Client: The target is an aminotransferase class I/class II large domain-containing protein from Bacillaceae.

Target sequence: MQWLANEFLDYGYFQTHIHELQKKLESRCEQLVTSLNNYLHDKVEFTVPHGGIHLWCKVKKDVEEMKLLENAIKRGVIYVPGSVMGSGNGYVRFTYARAREEEIREGVRRFAEALTSLKK

Starting binder: DEEGLSEEEIDARVEELLADLGPPVSRLVRAYARALIRAASRVISRLERRREAAKFVRLVARVLRENPPREKLVPLDYAGDDDPELRLQ

This is the structural model for those sequences.
């Protein structure tokens, strides 16, 4: 009976950890969406994800991917260009699974500066 | 995914790309190259995506050399997002 009771306790502990992970992901997704709205409001389009660990964002203005990435790096932010992932020009993927909420906000802020300072 | 590369194949493609850049190659550029090769390997047109990746890796290597970062870069799409070790902790 001890063996069975121990496995029962381990199962309950596992369920608690899953719940905490889900709450953490939800909070980080909310921070990402809030940051996008605060810093990029009418400059990007995105759909709030219903799960997963990424949010796909489309820059509304036609920009040269290489120029945007170069400007982004100079302002302290880096990312995989959408054309490498097959998504096309102007797509940027944001993660919210592993970054702290402050890092999410700062990343969006820096990306917004890079986008808005880019010459047309 | 469709026909993802094994980690050994990804490593081979990364070393191939980095050989064209010439030494020295920073850890940041190597990590970025790995992220791009991994991303490109997951799409149907992977050969074309790898050529695109090479172009962006060359850009990033040049920009970082000419503009050494004062602060740690913030990755929007964390370079190791598809790496189980980075996701677990």
């Amino acid at each position: 009976m001890q063996w069975l009771a121990n496995e029962f306790l381990d199962y309950g502990y596992f369920q608690t950890h899953i719940h905490e992970l889900q709450k953490k992901l939800e909070s980080r997704c909310e921070q990402l969406v809030t940051s996008l709205n605060n810093y990029l409001h009418d400059k990007v389009e995105f759909t709030v994800p219903h799960g997963g660990i990424h949010l796909w964002c489309k820059v509304k203005k036609d920009v040269e991917e290489m120029k945007l990435l170069e400007n982004a790096i100079k302002r302290g932010v880096i990312y995989v260009p959408g054309s490498v992932m097959g998504s096309g020009n102007g797509y940027v993927r944001f993660t919210y699974a592993r970054a702290r909420e402050e890092e999410i906000r700062e990343g969006v802020r820096r990306f917004a500066e890079a986008l808005t300072s880019l010459k047309k | 995914d469709e026909e993802g590369l094994s980690e050994e194949e990804i490593d081979a493609r990364v070393e191939e790309l980095l050989a064209d850049l010439g030494p020295p190659v920073s850890r940041l550029v190597r990590a970025y190259a790995r992220a791009l090769i991994r991303a490109a390997s997951r799409v149907i047109s992977r050969l074309e995506r790898r050529r695109e990746a090479a172009k962006f890796v060359r850009l990033v290597a040049r920009v970082l050399r000419e503009n050494p970062p004062r602060e740690k870069l913030v990755p929007l799409d964390y370079a190791g997002d598809d790496d189980p070790e980075l996701r677990l902790q």

Consultant: All structures and binding outcomes here are computed predictions, and none has been measured.

Client: The first variant is A40G/Y78F. Binder A40, in helix 2, grazes target V84, and loop residue Y78 rests against target R98. Is it likely to gain or lose affinity?

Consultant: Likely to gain, so it becomes the working design. G40 still only grazes target V84, while F78 moves over to target Y79 and V80. A ring without a hydroxyl may suit those less polar neighbours, though neither swap can be credited alone.

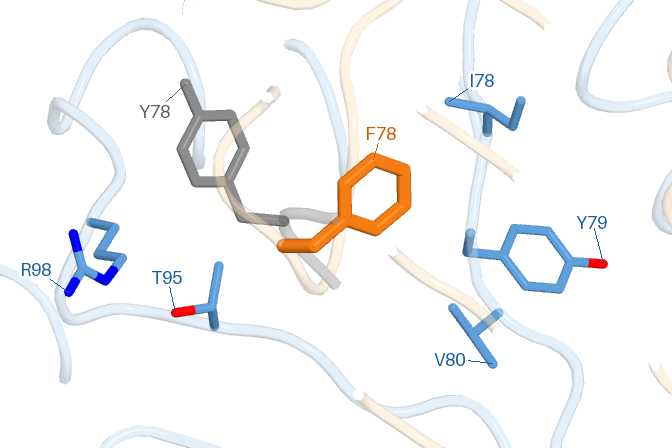
Binder Y78F, old side chain gray and new one orange, with target I78, Y79, V80, T95 and R98 in blue. These views use one predicted model apiece and draw its polar contacts as dashes; the description keeps to bonds found in a majority of the models.

Client: Binder V43 touches target M85. Binder D77 contacts target Y79, hydrogen-bonds to the V80 backbone and forms a salt bridge with R93. Quick check on V43Y/D77W: gain, loss, or wash?

Consultant: A large predicted loss. Y43 finds no lasting contact, W77 lies against target Y79 and pairs backbones with I78, and the binder shifts. One or both rings may be too bulky for these loop positions.

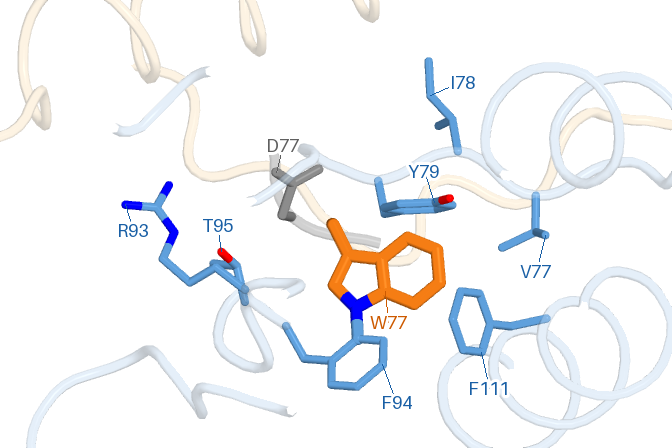
Binder D77W with target I78, Y79, R93 and F94.

Client: Binder loop residue E85 has no stable target contact. Does E85A bind more tightly or more loosely than the working design?

Consultant: More loosely, by prediction. A85 reaches target K24, but binder Y32 loses its hydrogen bond to the target Y79 backbone, and binder A39 leaves target V80 and M85. Those distant losses may outweigh the new contacts.

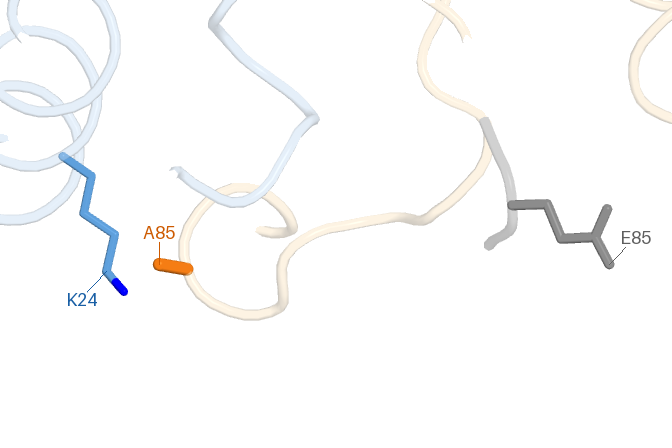
Binder E85A with target K24, the old binder overlaid on the new pose.

Client: The binder's K72 backbone bonds to target R110, and its L73 touches target G76 and I78. Its L76 nestles among target V77, Y79, F94, G107 and F111, pairing backbones with I78 and T95. Is binding better after K72F/L73N/L76F, or not?

Consultant: Not better; it is predicted to be about unchanged, so the swaps are dropped. F72 skims target I73, N73 loses contact, and the pose shifts. F76 pairs backbones with target G76 and I78 and meets V77, E103, E106, G107 and R110. The loop seems to trade one arrangement for a comparable one.

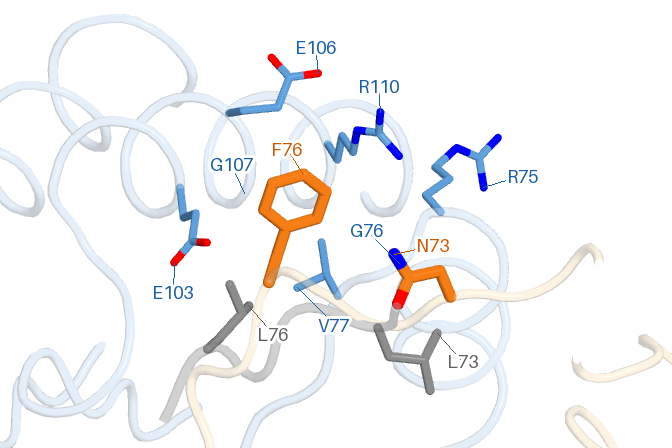
Binder L73N/L76F with target G76, V77, E103 and R110, the old binder overlaid on the new pose.

Client: Binder R50, in helix 3, has no lasting contact, while D77 has its salt bridge to target R93. Is R50F/D77A likely to gain or lose affinity?

Consultant: Likely to gain, and both swaps join the working design. F50 stays off the target. A77 sits against target I78 and Y79 and pairs backbones with I78, while binder R49 engages target S83, M85 and G86. The salt bridge appears dispensable, and a small side chain may let the backbones settle together, though F50 could contribute indirectly.

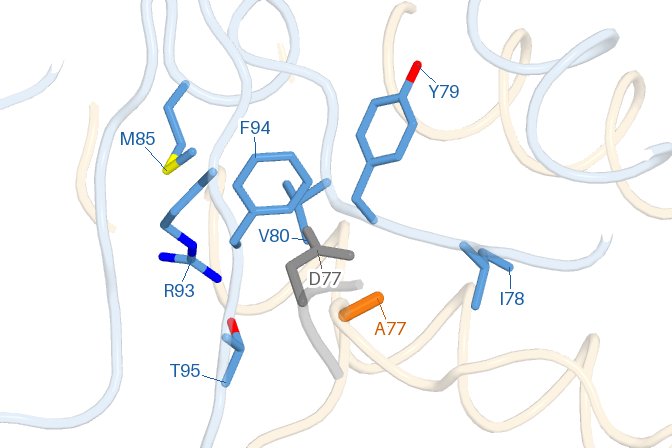
Binder D77A with target I78, Y79, V80 and R93.

Client: Binder R62 forms a salt bridge with target E70, and binder F78 now only brushes target I78, T95, A97 and R98. R62K/F78L: gain, loss, or wash?

Consultant: A predicted wash, and it isn't kept. K62 loses the bridge and L78 leans on target R98. Either both changes matter little or they cancel.

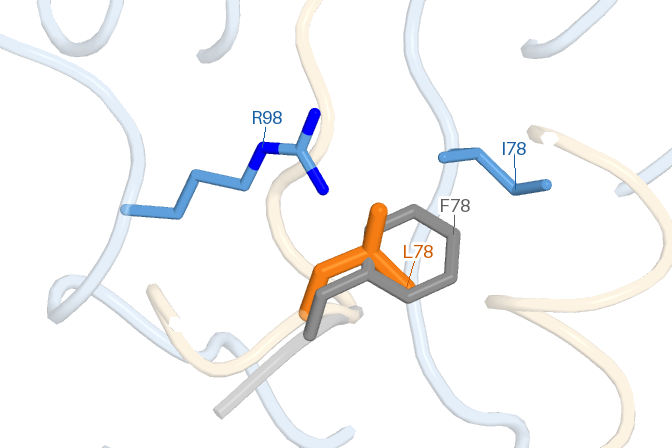
Binder F78L with target I78 and R98.

Client: Binder L36 touches target V80 and V84, binder E71 pairs with target R110, and binder P75 rests on target A99. Does L36F/E71Y/P75N bind more tightly or more loosely?

Consultant: Far more loosely, in the prediction. F36 meets target L69, V80 and P81, Y71 and N75 make only glancing contacts, and binder Y32 loses its hydrogen bond. Crowding at 36, the missing salt bridge and a floppier loop without proline are all plausible causes.

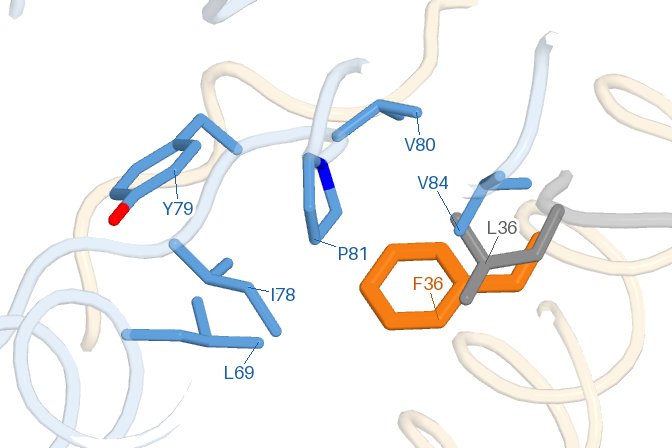
Binder L36F with target L69, V80, P81 and V84.

Client: Binder K72 forms a salt bridge with target E103. Binder V74 pairs backbones with target G76 and I78 and touches V77, E103 and G107. Is binding better after K72E/V74I?

Consultant: Not better; predicted binding holds, and the working design stays. I74 keeps the backbone bonds and adds target E106 and R110, while E72 puts a negative charge near target E103. Extra packing may offset the repulsion.

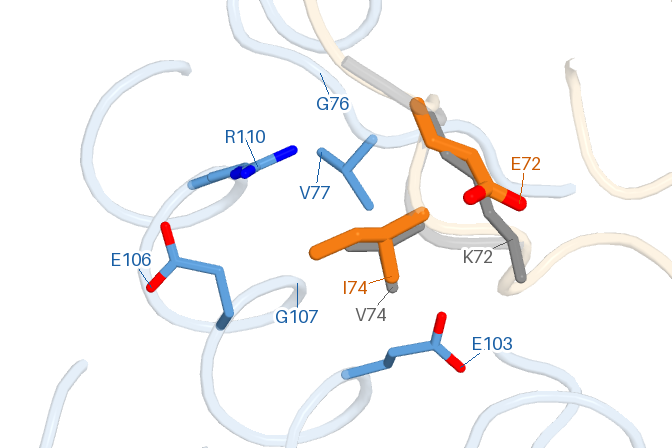
Binder K72E/V74I with target V77, E103, E106 and R110.

Client: Binder L59, in helix 3, lies against target M66 and L69, and binder R87 grazes target R98. Is L59V/R87S likely to gain or lose affinity?

Consultant: Likely to lose a great deal. V59 touches target M66 and E70 but not L69, S87 has no stable contact, and helix 2 loses several contacts. Valine, shorter and less suited to helices, probably fills this hydrophobic patch poorly, although the swap isn't isolated.

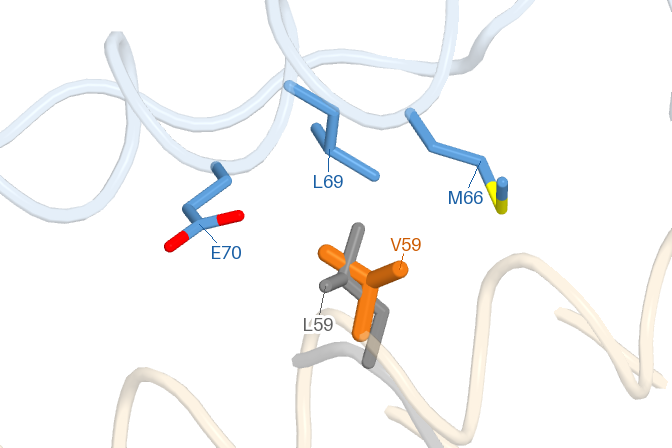
Binder L59V with target M66, L69 and E70.

Client: Then take that same leucine on target M66 and L69 alone. L59P: gain, loss, or wash?

Consultant: A large computed loss. P59 retains only target M66, and binder R49 lets go of target S83, M85 and G86. Proline probably distorts helix 3, and since both replacements miss target L69, leucine's reach seems important too.

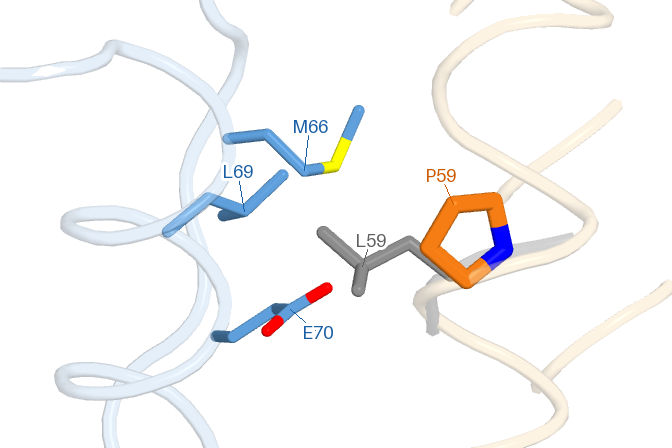
Binder L59P with target M66, L69 and E70.

Client: Binder Y32 sits on target I78 and hydrogen-bonds to the Y79 backbone, while binder A53 skims target V84. Does Y32L/A53V bind more tightly or more loosely?

Consultant: Much more loosely, as modelled. L32 still touches target I78 but has no hydroxyl for the bond. V53 presses on target V84, which binder L36 no longer contacts. The missing bond, crowding by valine, or both could be responsible.

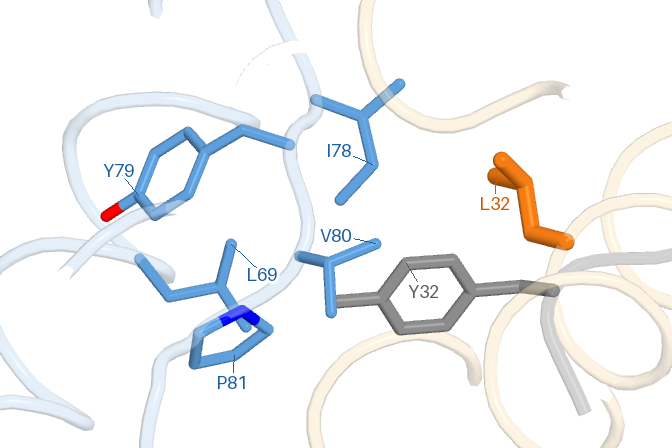
Binder Y32L with target I78, Y79 and V80.

Client: Binder L64 contacts target I73, and binder F78 lightly touches target R98 and its surroundings. Is binding better after L64I/F78H, or not?

Consultant: No, it's predicted to be worse. I64 hardly reaches target I73, and H78 lies against target R98. Looser packing at 64 or a more polar ring at 78 might cost something, but the contacts don't settle it.

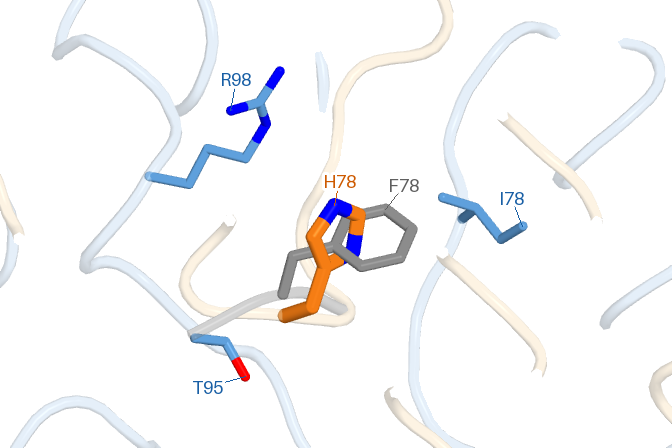
Binder F78H with target I78, T95 and R98.

Client: L64V/L86Q replaces that same leucine on target I73, along with binder L86, which grazes target R98. Is it likely to gain or lose affinity?

Consultant: Likely neither, so it isn't carried forward. V64 only brushes target I73, and Q86 has no lasting contact. Close packing at 64 therefore looks optional, which casts some suspicion on the histidine in the previous variant.

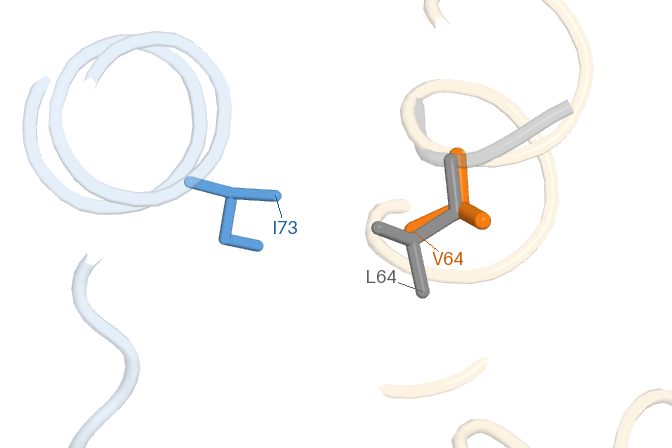
Binder L64V with target I73.

Client: Binder L73 rests on target G76 and I78. L73I: gain, loss, or wash?

Consultant: A predicted gain, and it enters the working design. The binder's new I73 keeps both contacts and adds the target's I73 and V77. Binder V60 also reaches target I78, and binder F78 meets target R98. Isoleucine branches near the backbone and favors extended chains, which probably suits this stretch running alongside the target.

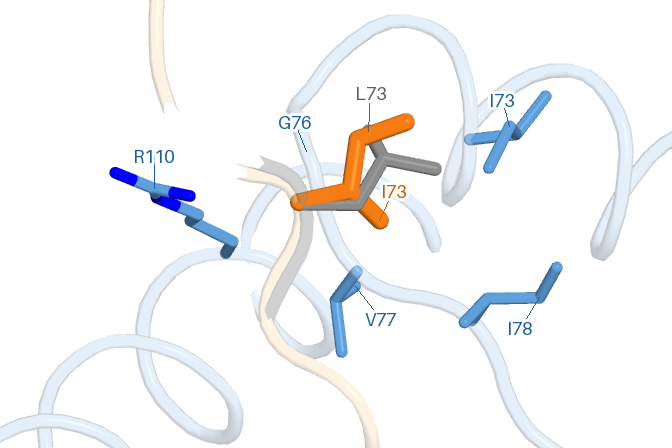
Binder L73I with target I73, G76, V77 and I78.

Client: Binder E85 still has no stable contact. On this working design, does E85A bind more tightly or more loosely?

Consultant: Neither; it is expected to bind about as well, and is left out. A85 skims target R98, and this time binder Y32 keeps its hydrogen bond. The earlier penalty apparently depends on the rest of the binder.

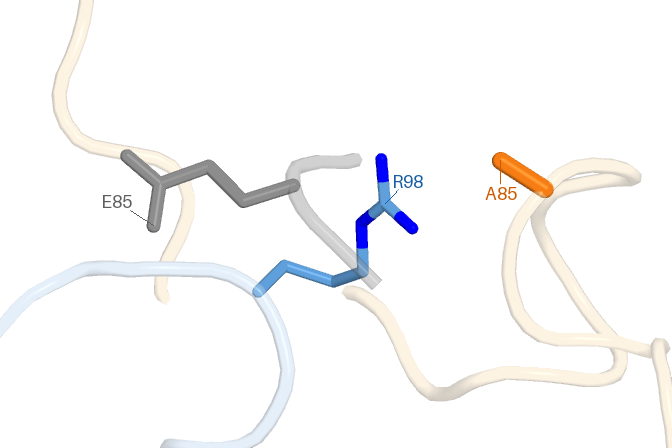
Binder E85A with target R98, the old binder overlaid on the new pose.

Client: Binder L76 tucks against target V77 and F94 and pairs backbones with I78 and T95. Binder A79 grazes target I53, T95 and R98. Is binding better after L76E/A79G?

Consultant: No, it's predicted to be far worse. E76 keeps only faint contacts and loses both backbone bonds, although the G79 backbone bonds to target R98. A charge is probably unwelcome in this hydrophobic pocket, and glycine may loosen the loop further.

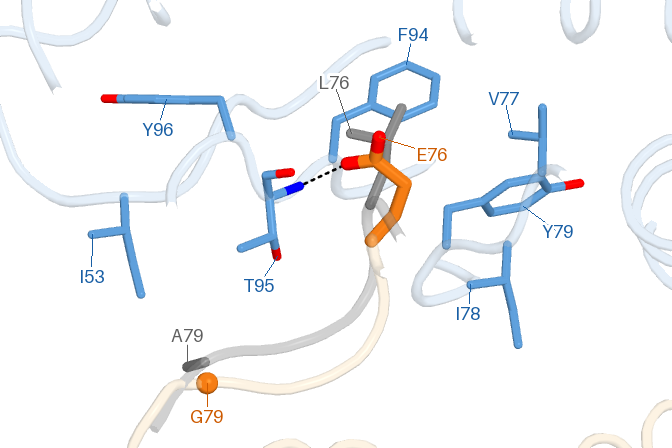
Binder L76E/A79G with target I53, V77, I78, F94 and T95.

Client: Binder L86 now has no lasting target contact. Is L86M likely to gain or lose affinity?

Consultant: Likely neither; affinity probably holds, and leucine stays. M86 reaches target R98, but that contact near the binder's end seems to add little.

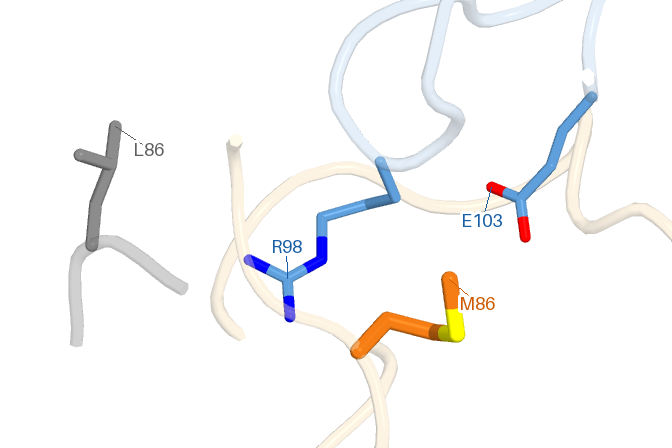
Binder L86M with target R98 and E103, the old binder overlaid on the new pose.

Client: Binder A35 in helix 2 and loop residues I44 and R70 all lack stable target contacts. A35Q/I44P/R70A: gain, loss, or wash?

Consultant: A predicted gain, and all three are kept. Q35 just brushes target R93, while P44 and A70 stay off the target. The contacts don't explain the improvement; an effect on loop shape is possible.

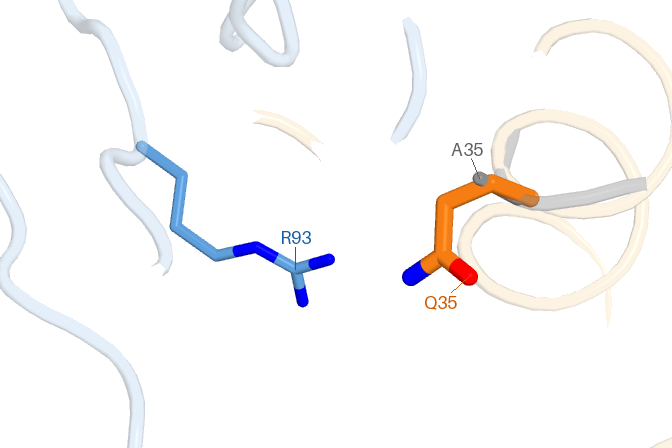
Binder A35Q with target R93.

Client: Which design is best overall?

Consultant: The one carrying A35Q/A40G/I44P/R50F/R70A/L73I/D77A/Y78F. It is predicted to bind far better than the start, and its interface is modelled with confidence.

Final binder: DEEGLSEEEIDARVEELLADLGPPVSRLVRAYARQLIRAGSRVPSRLERFREAAKFVRLVARVLRENPPAEKIVPLAFAGDDDPELRLQ

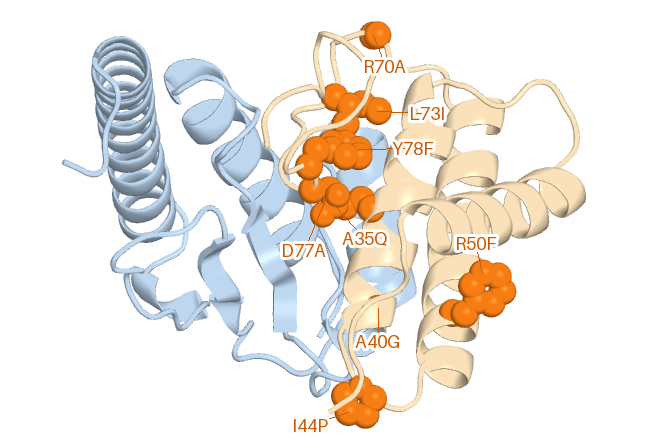
The final complex, target pale blue and binder pale orange, with side chains that differ from the start as orange spheres.

Client: What does this target want from a binder?

Consultant: The predictions favor an extended binder segment whose V74, L76 and A77 pair backbones with the target around G76, I78 and T95. They prefer isoleucine at binder position 73, hydrophobic side chains at 74 and 76, and probably a small one at 77. Nearby, binder E71 and K72 complement the charges on target R110 and E103.

On helix 3, they favor hydrophobic F56, L59, V60 and V63 covering the target's M66, L69 and I73, with the clearest evidence for leucine at 59. On helix 2, they favor Y32 bonding to the target Y79 backbone and L36 against target V80 and V84.

The predictions argue against proline at binder position 59. Less certainly, because these swaps come in combinations, they also disfavor valine there, a negative charge at 76, losing the tyrosine at 32, and bulky rings at 36, 43 or 77.